# Reshaping a minibinder for the zinc chelation protein SecC

The surface that this binder covers on SecC, a zinc chelation protein from Actinomycetes, is built from several strands, part of a helix and the neighboring loops. It mixes aromatic and small nonpolar side chains with acidic residues and exposed backbone. The binder is a 63-residue miniprotein with two helices joined by a loop.

Target sequence: MRACPCGSGRGLDACCGPLVLDGLPAETAEALMRSRYTAFVLGETEHLWRTWHPRTRPATVDTGGVTWTGLRVLEVSGGGPDEVTGVVEFEARFTVDGAADVHRERSTFERRGGRWTYVTG

Starting binder: QSEEERKREQERRMIEMFHERMREKKAEMAERRERGENAHFGYADYHENYKVFKPMLEAFRRQ

Predicted structure:
């Protein structure tokens, strides 16, 4: 059993896997955020593309060259199952050619057509 | 002292320069957001900037 890369303490198949690998919708902004982190870890660019708000989506999505090595969620505001906006603040650890650093982001999310999307960080 | 040690030191400096540039770009985006602009710096930006950095590092390693 593989632990979920997002650090929830659950196995991948019980956490981000259904969202990233099977395309199931996230129930909350936090669940989407965790799934996108996991997608960056796993190189699942289709998941990243489909969950990106069209207004802010880059022309291409790449996952090479940077290794994401840990996630810590710091704060969640809104983003619940019955809401249409949400904010998640987190720290993501990474390495580039073995040198480590930390990315801190306060990401915003919007629900569009019943599905959560990442807007900006 | 040794040529090998100098080369490893230069390589470490190149990698640290990448991290410094990422921190600078992120700070710039934060300033733009403070001015009300639609600016952001997230996961994808690290990957995009690495694509520019990678060939420089590879060329150095081949010397």
């Amino acid at each position: 059993m593989r632990a979920c890369p997002c650090g929830s303490g659950r196995g991948l198949d019980a956490c981000c896997g259904p969202l990233v690998l099977d395309g199931l919708p996230a129930e909350t902004a936090e669940a989407l955020m965790r799934s996108r982190y996991t997608a960056f870890v796993l190189g699942e660019t289709e998941h990243l593309w489909r969950t990106w708000h069209p207004r802010t989506r880059p022309a291409t999505v790449d996952t090479g060259g940077v290794t994401w090595t840990g996630l810590r969620v710091l704060e969640v505001s809104g983003g619940g199952p019955d809401e249409v906006t949400g904010v998640v603040e987190f720290e993501a650890r990474f390495t580039v050619d073995g040198a480590a650093d930390v990315h801190r982001e306060r990401s915003t999310f919007e629900r569009r057509g019943g599905r959560w999307t990442y807007v900006t960080g | 002292q040794s040529e090998e040690e100098r080369k490893r030191e230069q390589e470490r400096r190149m990698i640290e320069m990448f991290h410094e540039r990422m921190r600078e770009k992120k700070a710039e985006m934060a300033e733009r957001r403070e001015r009300g602009e639609n600016a952001h710096f997230g996961y994808a930006d690290y990957h995009e900037n690495y694509k520019v950095f990678k060939p420089m590092l590879e060329a150095f390693r081949r010397q």

Every structure and effect described here comes from computer prediction, not from measurement. Each mutant is made from the incumbent, the best design so far, and compared with it.

## Y50Q and L57M

On the binder's second helix, Tyr50 lies against the target's Gly65 and Val96 and hydrogen-bonds to Asp97, which binder Leu57 also touches. What happens when they become glutamine and methionine?

Computed binding goes down, and the mutant has no reliable placement on the target. Losing the broad tyrosine ring may matter, but the two replacements cannot be judged separately.

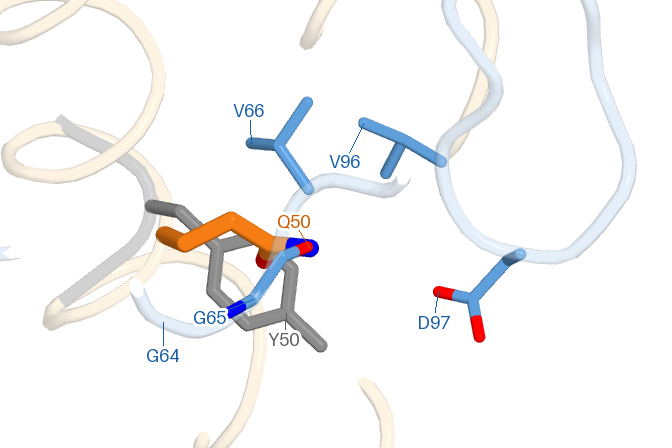
Y50Q near the target's Gly65, Val96 and Asp97, with the old side chain gray, the new one orange and target residues blue. These views use one predicted model apiece and draw its polar contacts as dashes; only those that persist from model to model count as bonds in the text.

## F18L and E48L

Binder Phe18, on the first helix, rests on the target's Val96, while Glu48, on the second, grazes target Thr60. How does leucine fare at both positions?

The pair is predicted to diminish binding sharply, and the bound arrangement becomes uncertain. Leucine may cover Val96 less well than a ring does, though the lost charge at 48 could also contribute.

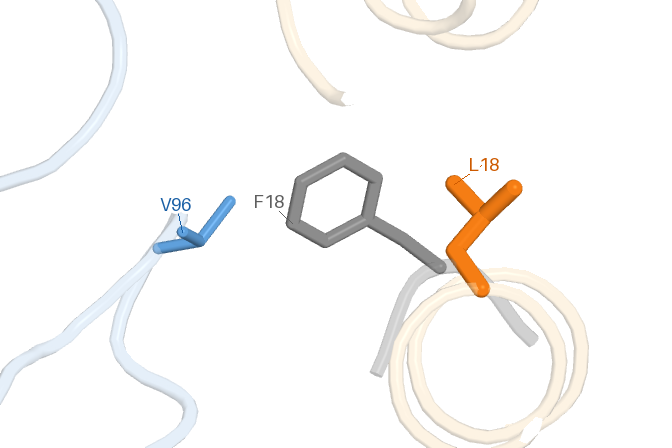
F18L beside the target's Val96.

## E16Q

Glu16, on the binder's first helix, has no lasting contact with the target. What does swapping its acid for an amide do?

Computed binding is essentially unchanged. Gln16 makes no lasting contact either, which probably explains the indifference. The starting design remains the incumbent.

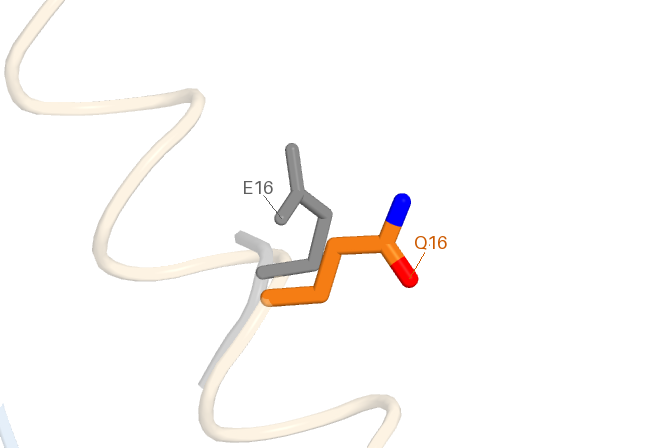
E16Q, with no target residue close enough to be drawn.

## H47S

His47, on the binder's second helix, touches the target's Phe40, Asp62, Thr63, Gly64 and Val66. It hydrogen-bonds to Trp68 and to the backbone of Thr63 and Gly64. What follows from shrinking it to serine?

The replacement is predicted to boost binding, and this mutant becomes the incumbent. Ser47 stays against Asp62 and Thr63 and keeps the Gly64 bond. Binder Ala44 now meets target Phe40 and binder His40 bonds to target Thr120, while binder Lys26 loses a hydrogen bond to target His103. A small hydroxyl may satisfy the loop backbone while letting the helix settle differently, although the contacts give no clear reason for the gain.

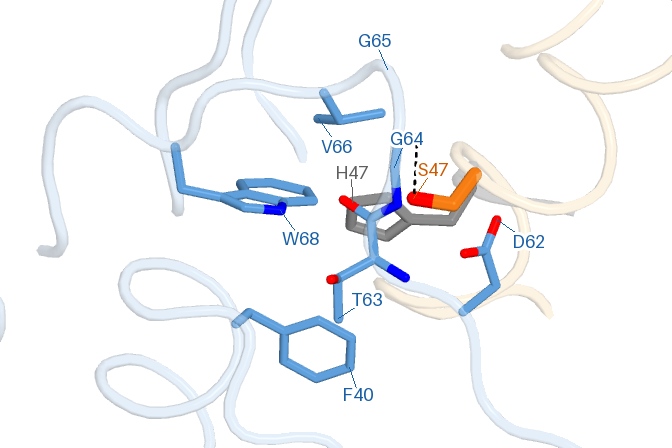
H47S among the target's Phe40, Asp62, Thr63, Gly64, Val66 and Trp68.

## H19N

On the binder's first helix, His19 sits against the target's Phe94, Val96 and Ala99 and hydrogen-bonds to the Ala99 backbone. How does asparagine do here?

It is computed to be strongly unfavorable, with no dependable model of the complex. A short, polar amide is probably a poor cover for these nonpolar side chains.

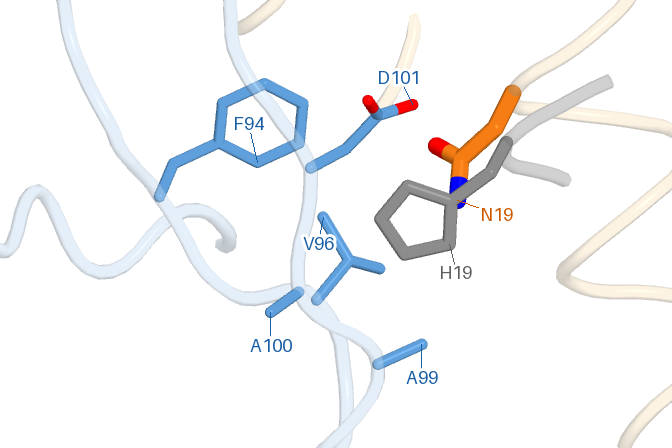
H19N near the target's Phe94, Val96 and Ala99.

## E16Q and H19L

What if binder His19, on that same patch, becomes leucine while the non-contacting Glu16 becomes glutamine?

Computed binding goes up a great deal, and both replacements pass into the new incumbent. Leu19 gives up the backbone bond but nestles against the target's Phe94, Val96, Ala99 and Asp101, while Gln16 only brushes Ala99. Binder Arg33 also gains a hydrogen bond to the backbone of target Gly121. Since E16Q alone did little earlier, leucine is the likelier cause, its hydrocarbon side chain suiting the greasy patch.

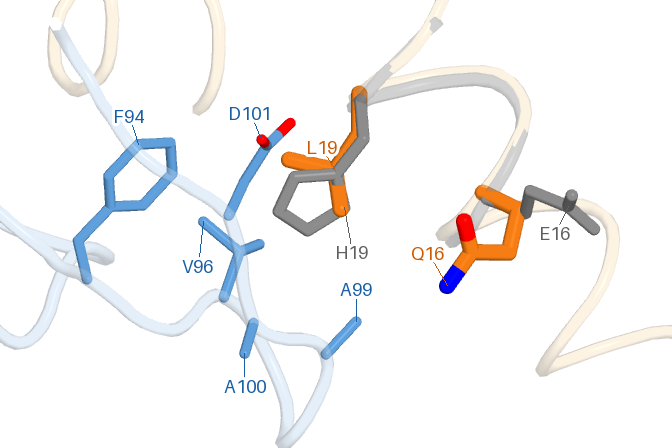
H19L and E16Q, with the target's Phe94, Val96, Ala99 and Asp101.

## K26Y

Lys26, on the binder's first helix, runs along the target's His103 and hydrogen-bonds to the backbone of Arg104. What comes of putting tyrosine there?

A large drop in binding is predicted. Yet Tyr26 keeps both interactions and also leans on Arg104, so the contacts do not explain the result. The lysine's charge or flexibility may be useful beside this strand.

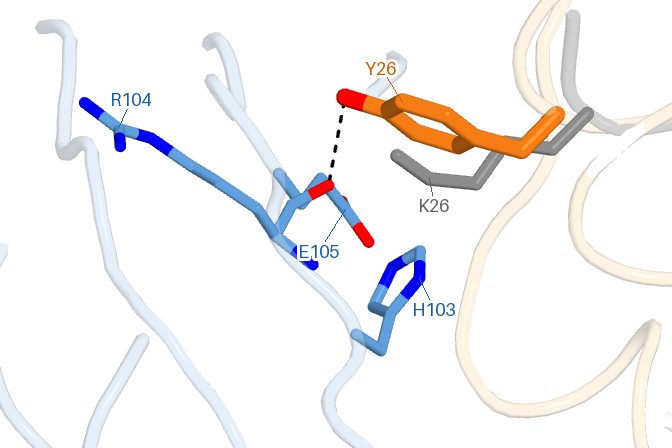
K26Y beside the target's His103, Arg104 and Glu105.

## L19K and E48D

Binder Leu19 covers the target's Phe94, Val96, Ala99 and Asp101, and binder Glu48 sits near the like-charged Asp62 of the target. How do lysine at 19 and aspartate at 48 compare?

Together they are computed to be highly unfavorable. Lys19 touches Asp101 and bonds to the Ala100 backbone but leaves the nonpolar residues, while Asp48 remains near Asp62. Uncovering the patch is a plausible cause, in keeping with the asparagine result, though this mutant does not isolate it.

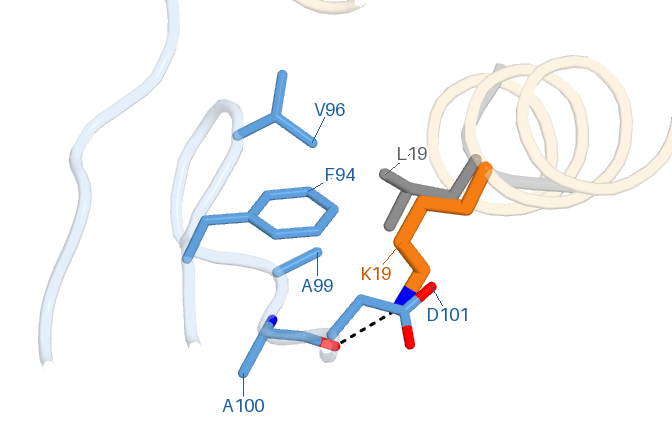
L19K near the target's Phe94, Val96, Ala99, Ala100 and Asp101.

## H40R and S47H

His40, in the binder's loop, now hydrogen-bonds to the target's Tyr118 and the Gly121 backbone, while binder Ser47 bonds to the backbone of target Thr63 and Gly64. What is the effect of arginine at 40 with histidine restored at 47?

The combination is predicted to diminish binding. Arg40 instead bonds to the backbone of target Thr56 and rests on Thr120. His47 regains the target's Phe40, Val66 and Trp68, while binder Arg33 and Ala44 lose their links to target Gly121 and Phe40, respectively. Either replacement could be responsible.

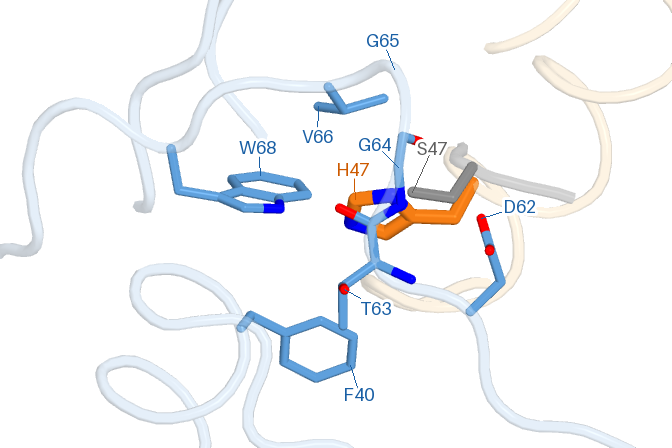
S47H with the target's Phe40, Thr63, Gly64, Val66 and Trp68.

## K51Q

Lys51, on the binder's second helix, forms a salt bridge with the target's Asp62. What does an uncharged glutamine do in its place?

Computed binding holds about level, so the incumbent stays. Gln51 still touches Asp62 without the salt bridge. Binder Tyr43 gains backbone hydrogen bonds to target His103 and Glu105, while binder Arg33 and His40 lose bonds to target Gly121 and Tyr118, respectively. The charge pair may be worth little, or these shifts may offset its loss.

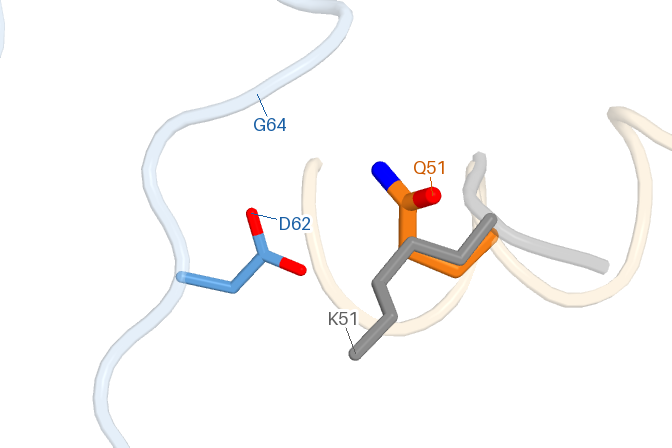
K51Q beside the target's Asp62 and Gly64.

## E48K

Binder Glu48 carries the same charge as the nearby target Asp62. What happens when its charge is reversed with lysine?

The replacement is computed to be roughly neutral and is not kept. Lys48 only skims Asp62, and binder His40 loses its bonds to target Tyr118 and Gly121. Position 48 may be too peripheral for its charge to count for much.

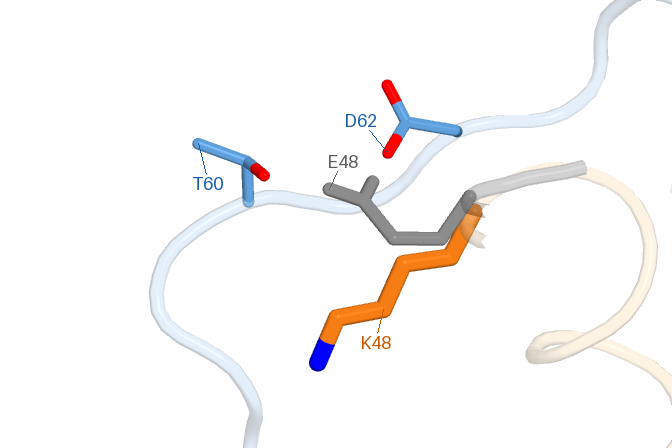
E48K near the target's Thr60 and Asp62.

## L57F

Leu57, late in the binder's second helix, makes only glancing contact with the target's Asp97. How does phenylalanine fare?

Computed binding goes down steeply. Phe57 finds no stable partner on the target, and binder Leu19 loses touch with target Val96 and Ala99. The ring may act indirectly, altering how the binder sits and drawing Leu19 off its patch.

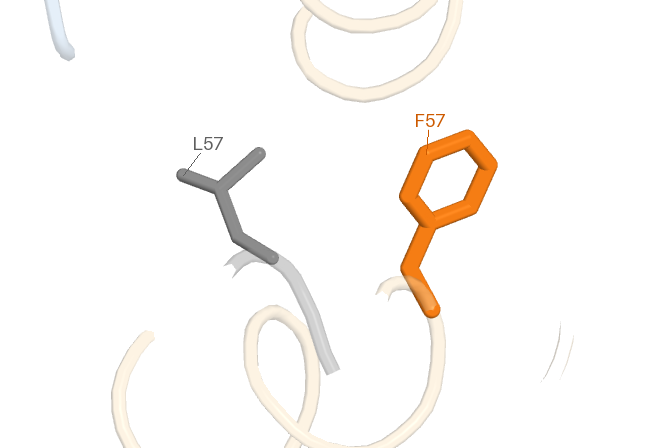
L57F, with the old binder laid onto the new pose and no target residue near enough to be drawn.

## F41Y

Phe41, in the binder's loop, just brushes the target's His103 and Glu105. What does adding a hydroxyl to its ring do?

It is predicted to diminish binding greatly. Tyr41 makes the same faint contacts, so the interface offers no explanation.

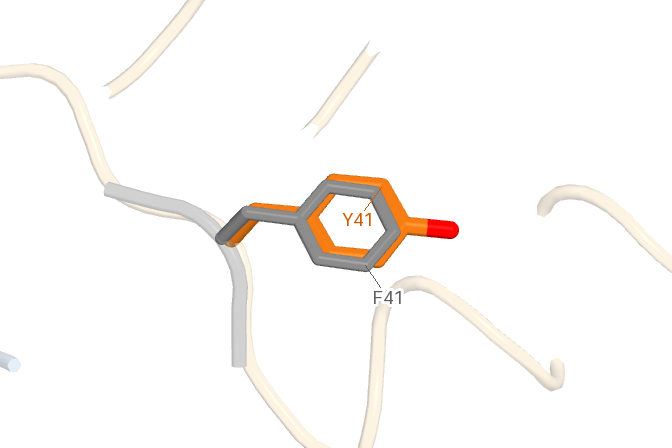
F41Y, with no target residue within drawing distance.

## G42H

The next residue in the binder's loop, Gly42, also lies at the fringe of the target's His103 and Glu105. What follows when it becomes histidine?

The replacement is computed to be unfavorable. His42 reaches the target's Trp52 and Tyr118, while binder His40 leaves target Tyr118 and Gly121 for Thr56. Glycine permits backbone angles that other residues resist, so the added side chain may strain the loop.

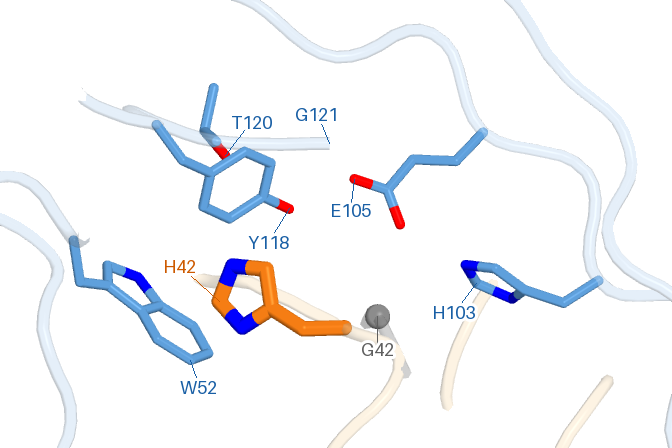
G42H with the target's Trp52, His103, Glu105 and Tyr118.

## I15W

Ile15, on the binder's first helix, rests against the target's Val96 and Asp97. What does the larger tryptophan do here?

Computed binding goes down by a wide margin. Trp15 keeps both contacts and adds a hydrogen bond to Asp97, but binder Leu19 loses Val96 and binder Tyr50 loses Asp97. The bulky ring appears to crowd out its neighbors.

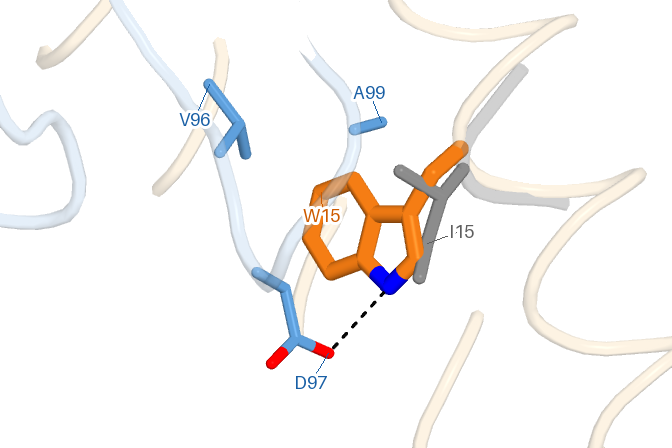
I15W beside the target's Val96, Asp97 and Ala99.

## Y43F

Tyr43, early in the binder's second helix, sits in a pocket lined by the target's Tyr37, Phe40, Trp68, Phe90 and Ala92. What happens without its hydroxyl?

Computed binding goes up, making this mutant the incumbent. Phe43 retains all of these contacts and also touches target His103. The hydroxyl had no evident hydrogen-bond partner on the target, so a plain ring is probably easier to bury in this largely aromatic pocket.

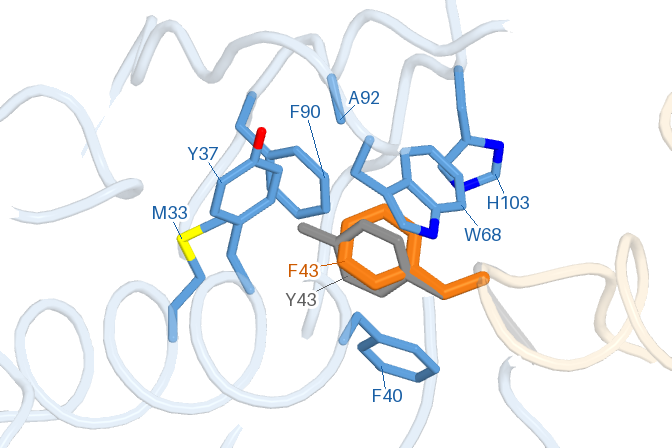
Y43F among the target's Tyr37, Phe40, Trp68, Phe90, Ala92 and His103.

## F43W and S47Q

Binder Phe43 occupies the aromatic pocket, and binder Ser47 bonds to the backbone of target Thr63 and Gly64. What comes of enlarging them to tryptophan and glutamine?

The pair is predicted to diminish binding severely, leaving the binder's position in doubt. Tryptophan may overfill the pocket, or glutamine may fit the loop poorly.

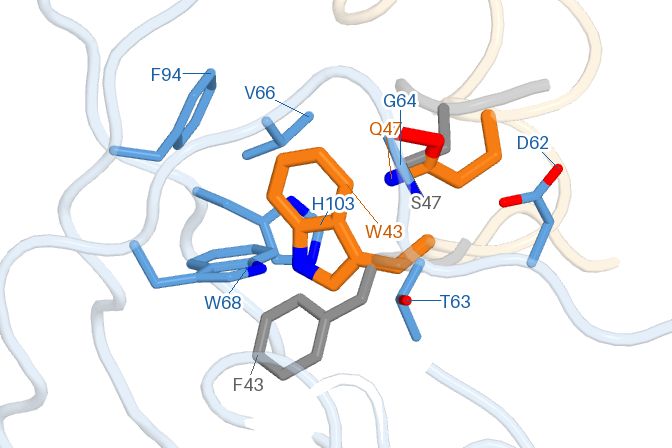
F43W and S47Q, with the target's Thr63, Gly64, Trp68, Phe94 and His103.

## S47H

Binder Ser47 lies against the target's Asp62, Thr63 and Gly64. How does restoring histidine on its own compare, now that Leu19 and Phe43 are present?

Little change in binding is predicted, and serine stays. His47 keeps both backbone bonds, touches target Phe40 and Val66, and bonds to Trp68, while binder Lys26 recovers its bond to target His103. Serine's earlier advantage thus seems to depend on the rest of the binder. The result also casts suspicion on H40R in the earlier pairing, though that mutant still had Tyr43.

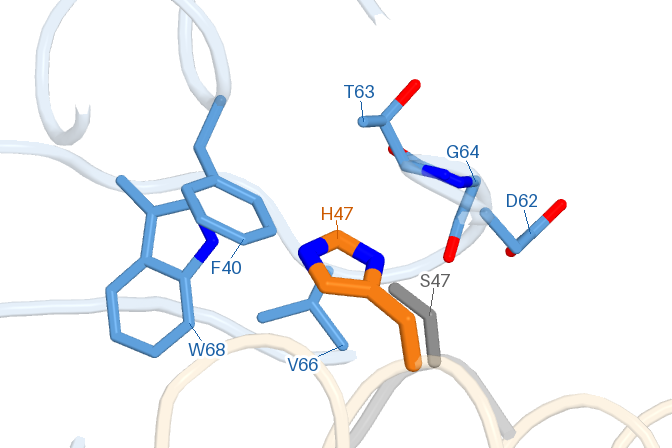
S47H near the target's Phe40, Asp62, Thr63, Gly64, Val66 and Trp68.

## F41R and F43Q

Binder Phe41 skirts the target's His103 and Glu105, while binder Phe43 fills the aromatic pocket. What if they become arginine and glutamine?

The double replacement is computed to be very unfavorable, and no trustworthy bound structure emerges. Glutamine probably cannot stand in for a buried ring, but position 41 has already proved sensitive and may share the cost.

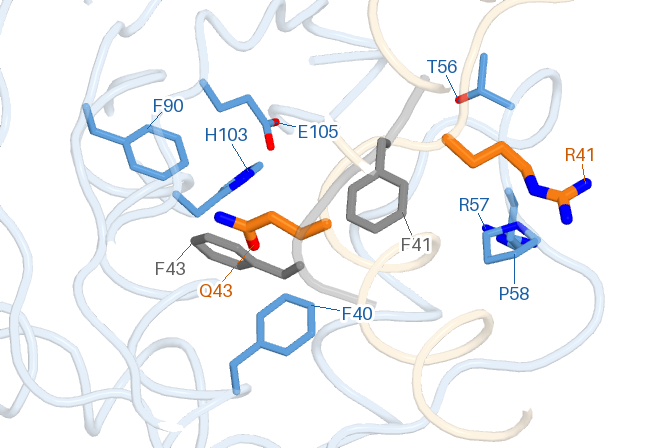
F43Q and F41R, with the target's Phe40, Thr56, Phe90, His103 and Glu105.

## The resulting design

The best design carries E16Q, H19L, Y43F and H47S. Its computed binding is far above that of the start, and its interface is modelled with confidence.

Final binder: QSEEERKREQERRMIQMFLERMREKKAEMAERRERGENAHFGFADYSENYKVFKPMLEAFRRQ

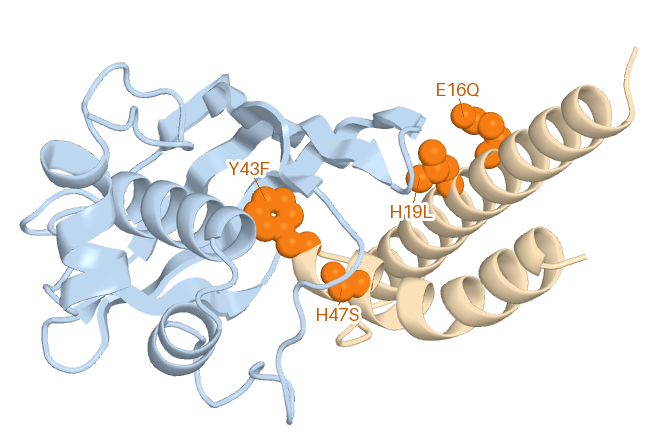
The whole final complex, with the target pale blue, the binder pale orange and the side chains that differ from the start as orange spheres.

## What this target wants from a binder

The predictions favor well-fitted nonpolar side chains at two sites. At binder position 43, phenylalanine suits the pocket formed by the target's Tyr37, Phe40, Trp68, Phe90 and Ala92. At position 19, leucine suits the patch of target Phe94, Val96 and Ala99, with binder Ile15, Phe18 and Tyr50 gathered around target Val96 and Asp97.

Polar contacts surround these sites. Binder position 47 bonds to the backbone of target Thr63 and Gly64, through either serine or histidine in the final setting, and binder Lys26 bonds to the backbone of target Arg104. Binder Tyr46 meets the target's Trp68, Phe94 and His103, while binder Arg23 and Arg61 pair with target Asp101 and Asp97, but these three binder residues are never varied, so their worth is untested. Charge at binder positions 16, 48 and 51 appears to matter little.

The predictions argue against asparagine and probably lysine at 19, against bulky rings at 15, 26 and 57, and against altering the binder's loop at Phe41 or Gly42. They also suggest keeping the ring at 43 to the size of phenylalanine, although the larger and the more polar non-aromatic alternatives appear only alongside other replacements.